# Mutating a minibinder against a Clonorchis sinensis lipid transfer protein

A phenylalanine on a strand of the target meets several binder side chains at once, at one side of a largely hydrophobic site. The target is the phosphatidylglycerol/phosphatidylinositol transfer protein of Clonorchis sinensis, and the binder is a helical protein of 63 residues.

Target sequence: MHLQNLLTRIMMVWMLHVTTATFYTKCNVKNARDISLISVMITPCDSIPCTLFKGEMASLDISFTANADIAAGVASAHALYGGFHIRFPHLEGNVCDFVDRSCPIVAGSIYTFTFAKVVDKQLPSTTLSIRWELRDSEGNNFICIELPLQIGEPRSSFGY

Starting binder: SQEEYNEESKAQRMKYYDLVKNGGIPLTDEEKEEVMDILLSLYIAAGVLTQEEKDEIMADLKQ

Backbone model:
């Protein structure tokens, strides 16, 4: 009887189902010890890089542990294409409006920042990166990430 | 304010246009048009450029 072998097979199948990961890189923050990133997830993400389709909902989830008290300020986004940086001011907002717990951000707590929006149909269909900066009240980054993305043409309303 | 963002975005856009047009990046004419087309479309999606303004810039680039 090989119950342990069966459990091992089940665990390996489960691991294969979670292989789709969001790639990101870190950018400069004022004090890297102030937070510990747990995860960065783009939804939907069925490819590397994740493809977001114009006219469809997409979301970003950043989960982190606070290692210091943080007086949160503004979250902002830039598109990065060909070494050029394009600010998207209509995506900006107070970090505290997007976290799943009350501000202020306190040491020892876990937070999830969630931004969700319908992908703008005016975006070009291209590969680019998006840079997200979560800043404190003094304007210094406490989280800074860059994520490669593909922007895809709108999908048909006809399903397959 | 929105006006401050629009003015900063315009200044940045004019800097990038000069860089693409005047050879700061070693691109062919076709690559310059492709890069500028995408950049200006990103500025339209960012809400700080109109399609009419993009069309004028692209026409100037092609001279």

All structures and effects described here come from computation, with no experimental test. Each trial mutates the current lead, initially the starting binder, and is judged against it.

## Trial 1: Q12R

Binder Gln12, in helix 1, hydrogen-bonds to the backbone of target His85. What happens with arginine here?

Prediction: Computed binding hardly changes. Arg12 loses the hydrogen bond and only grazes target Gly83, suggesting that the bond is dispensable. The mutation is not kept.

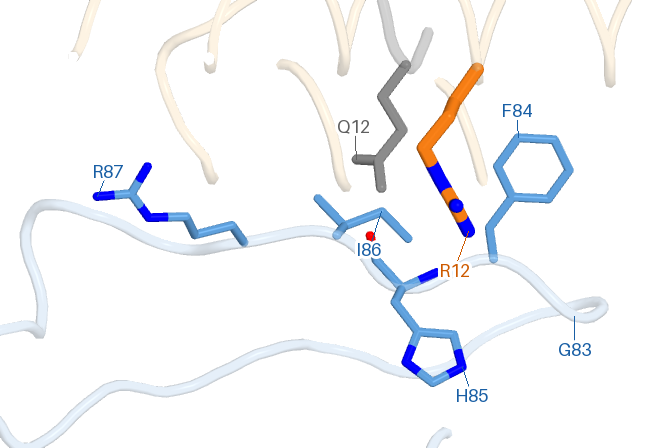
Q12R near target Gly83, Phe84 and His85, with the old side chain gray, the new one orange and target residues blue. Here and below, any dashes link polar atoms that lie close in one sampled model; the text goes by what most predictions agree on, which may be fewer bonds.

## Trial 2: S41R

Binder Ser41, in helix 2, rests against target Pro124. How does a long, charged side chain fare?

Prediction: The calculation is indifferent, and the current lead stands. Arg41 keeps the proline contact and hydrogen-bonds to the backbone of target Leu123, but repulsion from nearby target Lys54 may cancel that gain.

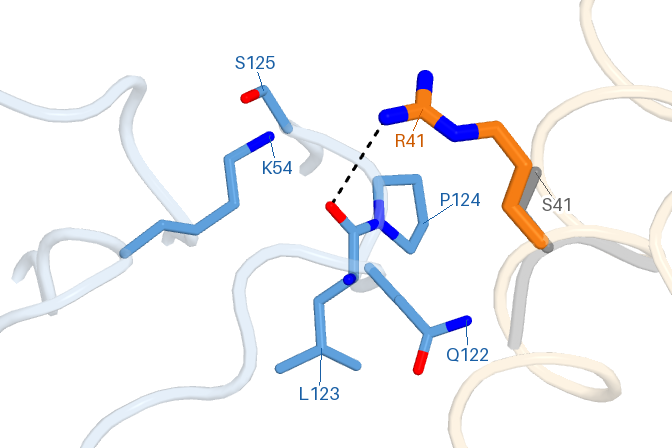
S41R with target Lys54, Leu123 and Pro124.

## Trial 3: Y43R

Binder Tyr43, in helix 2, lies against target Ile86. Can arginine replace the ring?

Prediction: Predicted affinity stays about level, so Tyr43 remains. Arg43 still touches Ile86, probably through its nonpolar stem, although the binder shifts and its Tyr5 leaves target Arg87 and Pro89.

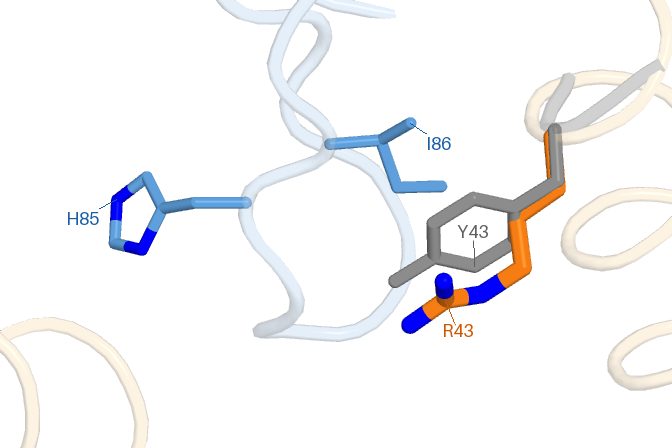
Y43R beside target His85 and Ile86.

## Trial 4: Y16V

Binder Tyr16, in helix 1, contacts target Phe84 and hydrogen-bonds to the His85 backbone. What does the smaller valine do?

Prediction: The predicted effect is neutral, and the mutation is set aside. Val16 cannot form the hydrogen bond but still reaches Phe84, which may be all this position needs.

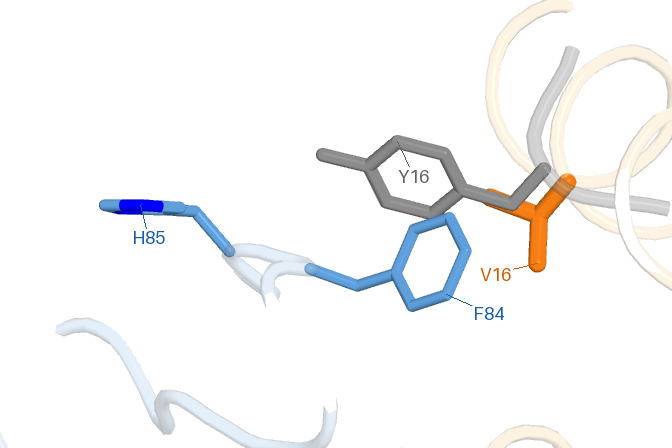
Y16V with target Phe84 and His85.

## Trial 5: Q12H+L42W+Y43I

Binder Leu42, in helix 2, nestles among target Ala79, Ile86 and Pro124. Gln12 bonds to the target's His85 backbone, and Tyr43 touches its Ile86. What follows from replacing all three?

Prediction: The combination is strongly disfavored by the calculation and is dropped. No reliable binding pose emerges, so new contacts cannot be described. Tryptophan may be too bulky at position 42, but its effect is not isolated.

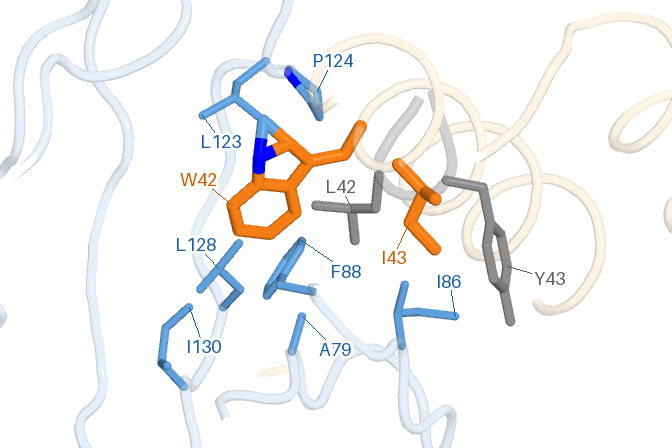
L42W and Y43I amid target Ala79, Ile86, Phe88 and Pro124.

## Trial 6: R13F+S41R+A45L

Binder Arg13, in helix 1, has no stable target contact. In helix 2, Ser41 touches target Pro124, while Ala45 meets target Phe88, Gln122 and Leu123. How do these mutations act together?

Prediction: Predicted affinity increases, and this design becomes the current lead. Leu45 keeps alanine's partners, Phe13 brushes target Phe84, and Arg41 lies on Pro124 near target Lys54. Binder Leu42 gains target Leu128, and Tyr43 gains Phe84. Fuller hydrophobic packing is a plausible cause. S41R alone was neutral, but no single mutation can be credited.

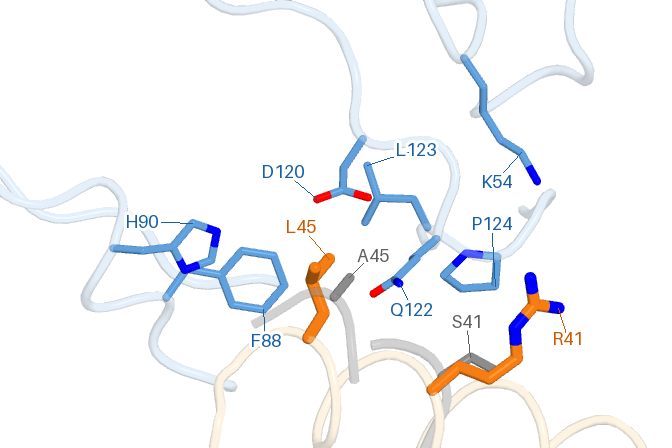
A45L and S41R with target Lys54, Phe88, Gln122, Leu123 and Pro124.

## Trial 7: I38M

Binder Ile38, in helix 2, sits against target Tyr81, Pro124 and Thr126. Does unbranched methionine suit this spot?

Prediction: Computed binding goes down sharply, and Ile38 stays. Met38 has the same partners, but the binder shifts, separating its Leu42 from target Leu128 and its Tyr43 from target Phe84. Isoleucine's compact shape may seat the helix better.

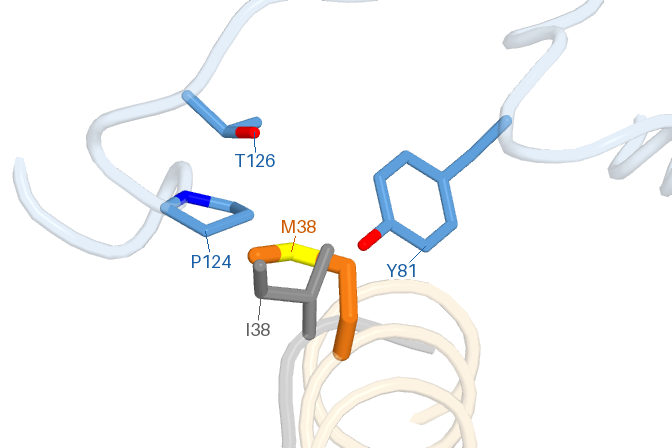
I38M against target Tyr81, Pro124 and Thr126.

## Trial 8: Q2G

Binder Gln2, at the start of helix 1, touches target Pro89. What if its side chain is removed?

Prediction: Predicted affinity is essentially unchanged, as is the current lead. Gly2 makes no lasting contact, while binder Tyr5 picks up Pro89, perhaps compensating.

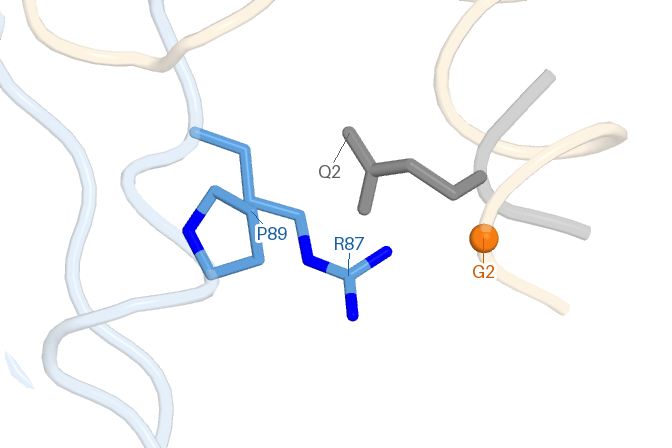
Q2G near target Arg87 and Pro89.

## Trial 9: A46E

Binder Ala46, in helix 2, contacts target Phe88. How is an acidic side chain received?

Prediction: The mutation is predicted to destabilize the complex and is discarded. Glu46 touches Phe88 and hydrogen-bonds to target His90. That bond may not repay the cost of stripping water from a carboxylate beside an aromatic ring.

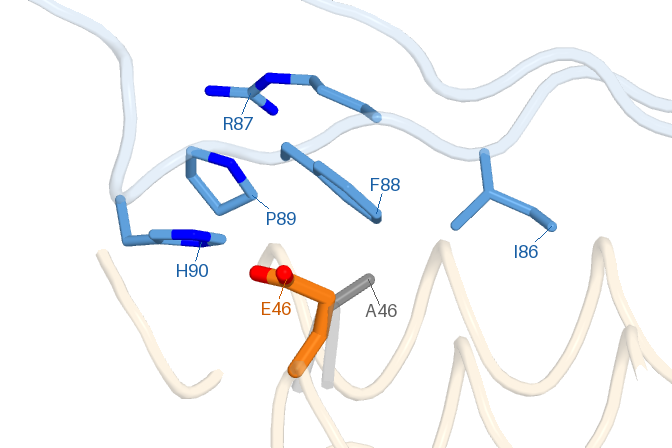
A46E with target Phe88 and His90.

## Trial 10: Y5W+Q12A+Q51K

Binder Tyr5, in helix 1, lies along target Arg87 and hydrogen-bonds to its backbone. Gln12 now just grazes target Phe84, and Gln51, in helix 3, has no steady partner. What is the combined effect?

Prediction: The predicted effect is negative, so none is kept. Trp5 contacts target Ile86 and Arg87 without the hydrogen bond, Ala12 still skims Phe84, and Lys51 finds no partner. The lost bond could matter, though the mutations are not separated.

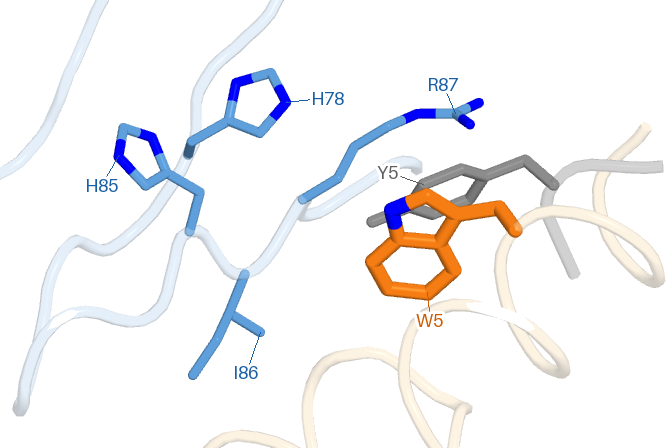
Y5W beside target Ile86 and Arg87.

## Trial 11: L42M

In the current lead, binder Leu42 sits among target Tyr81, Ile86, Pro124 and Leu128. Can methionine, of similar size, stand in?

Prediction: Predicted affinity decreases steeply, and leucine stays. Met42 trades Leu128 for target Phe88, while binder Leu39 loses target Tyr81. The pocket seems to select for shape as well as hydrophobicity.

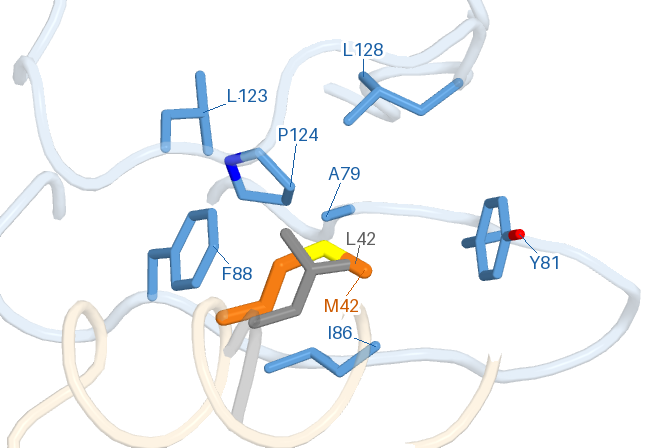
L42M among target Tyr81, Ile86, Phe88, Pro124 and Leu128.

## Trial 12: L42F

Binder Leu42 again starts against target Tyr81, Ile86, Pro124 and Leu128. What does an aromatic ring do here?

Prediction: The calculation heavily disfavors it, and it is not kept. Phe42 retains those partners and adds target Ala79, Phe88, Leu123 and Thr126. The extra contacts may reflect crowding rather than a good fit.

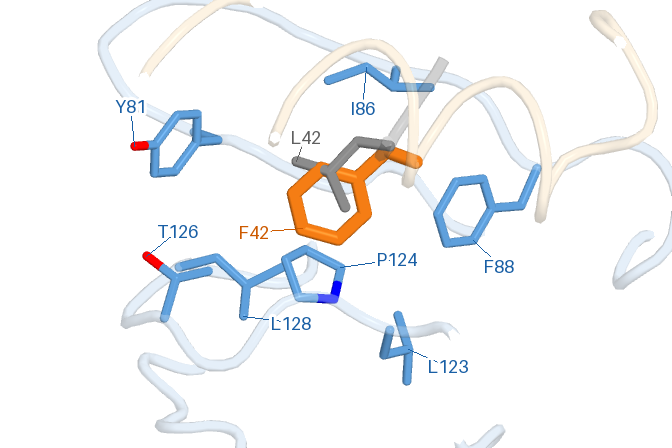
L42F surrounded by target Tyr81, Ile86, Phe88, Pro124 and Leu128.

## Trial 13: Q12R

Binder Gln12 only brushes target Phe84 in the current lead, which carries R13F+S41R+A45L. How does arginine fare in this setting?

Prediction: Computed binding goes up, making this the current lead. Arg12 also just brushes Phe84, so contacts do not explain the gain. The same mutation was neutral in the starting binder, suggesting that its value depends on the surrounding sequence.

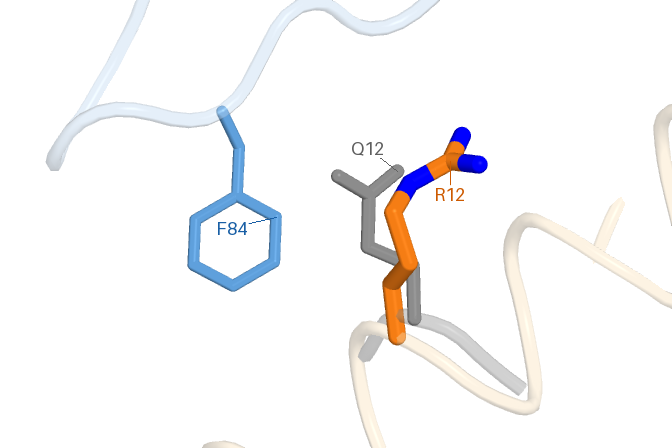
Q12R near target Phe84.

## Trial 14: L42V

Binder Leu42 spans target Tyr81, Ile86, Pro124 and Leu128. What happens with a shorter branched side chain?

Prediction: Valine is predicted to destabilize the complex greatly and is dropped. Val42 touches target Ile86, Phe88 and Pro124 but misses Tyr81 and Leu128, probably leaving the pocket underfilled.

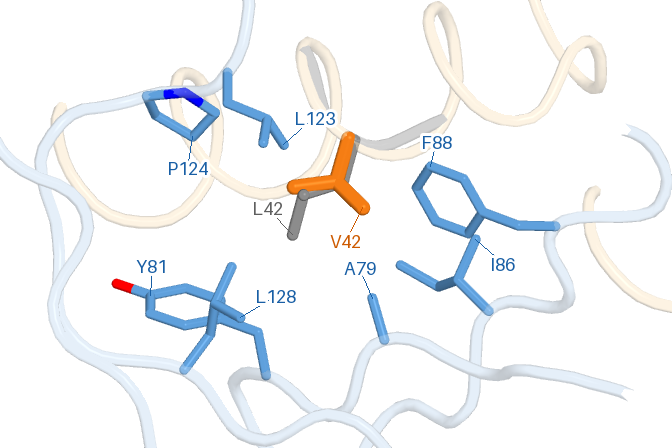
L42V with target Tyr81, Ile86, Phe88, Pro124 and Leu128.

## Trial 15: I38V+L39Y+R41L

In binder helix 2, Ile38 touches target Tyr81, Pro124 and Thr126, and Leu39 touches target Tyr81 and Phe84. Arg41 lies on Pro124, near target Lys54, and hydrogen-bonds to the target's Leu123 backbone. How does the helix respond to replacing them?

Prediction: The predicted effect is strongly negative, and the current lead stands. Val38 and Tyr39 keep the old partners, with Tyr39 adding hydrogen bonds to the backbone of target Tyr81 and Gly82. Leu41 sheds both the repulsion and the Leu123 bond. Binder Tyr43 loses Phe84 and Leu45 loses target Asp120, hinting at poorer packing, though no one mutation can be blamed.

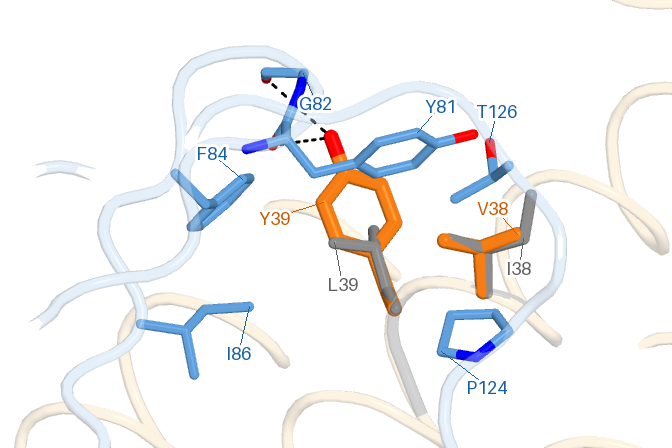
L39Y and I38V with target Tyr81, Gly82, Phe84, Pro124 and Thr126.

## Trial 16: M36I

Binder Met36, in helix 2, makes no persistent contact with the target. What does isoleucine do here?

Prediction: The mutation is favored by the calculation and joins the current lead. Ile36 has no target partner either, but binder Arg12 now settles against target Phe84. The effect is presumably indirect, perhaps through the binder's own packing.

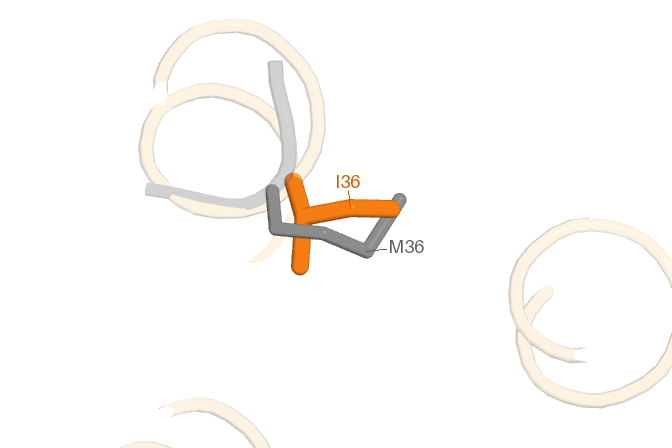
M36I, with no target residue close enough to be drawn.

## The final design and what the target wants

The best design carries Q12R+R13F+M36I+S41R+A45L. Its predicted binding is far stronger than the starting binder's, and its interface is modelled with confidence.

Final binder: SQEEYNEESKARFMKYYDLVKNGGIPLTDEEKEEVIDILLRLYILAGVLTQEEKDEIMADLKQ

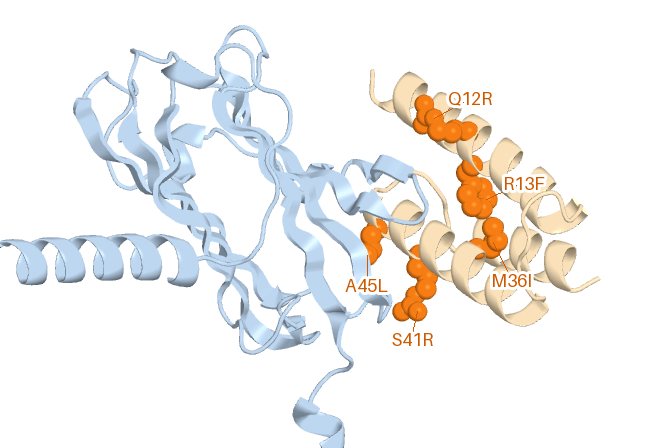
The final complex, with the target pale blue, the binder pale orange and side chains that differ from the start as orange spheres.

The predictions favor a closely fitted hydrophobic face on binder helix 2. Its most demanding positions appear to be Leu42, among target Tyr81, Ile86, Pro124 and Leu128, and Ile38, against target Tyr81, Pro124 and Thr126. Around them, they favor keeping Leu39 on target Tyr81 and Phe84, and Leu45 and a small, uncharged Ala46 on target Phe88.

The edges look more tolerant. Binder positions 2, 16, 41 and 43 each accept a quite different side chain, although the final design has Arg41 bonding to the target's Leu123 backbone. It also keeps Tyr5 bonded to the target's Arg87 backbone. Arg12 beside target Phe84 and Ile36 away from the interface are favored in this sequence.

The calculations argue against methionine at 38, glutamate at 46, and methionine, phenylalanine or valine at 42. Above all, they favor matching the shape of the hydrophobic surface over simply adding contacts or hydrogen bonds.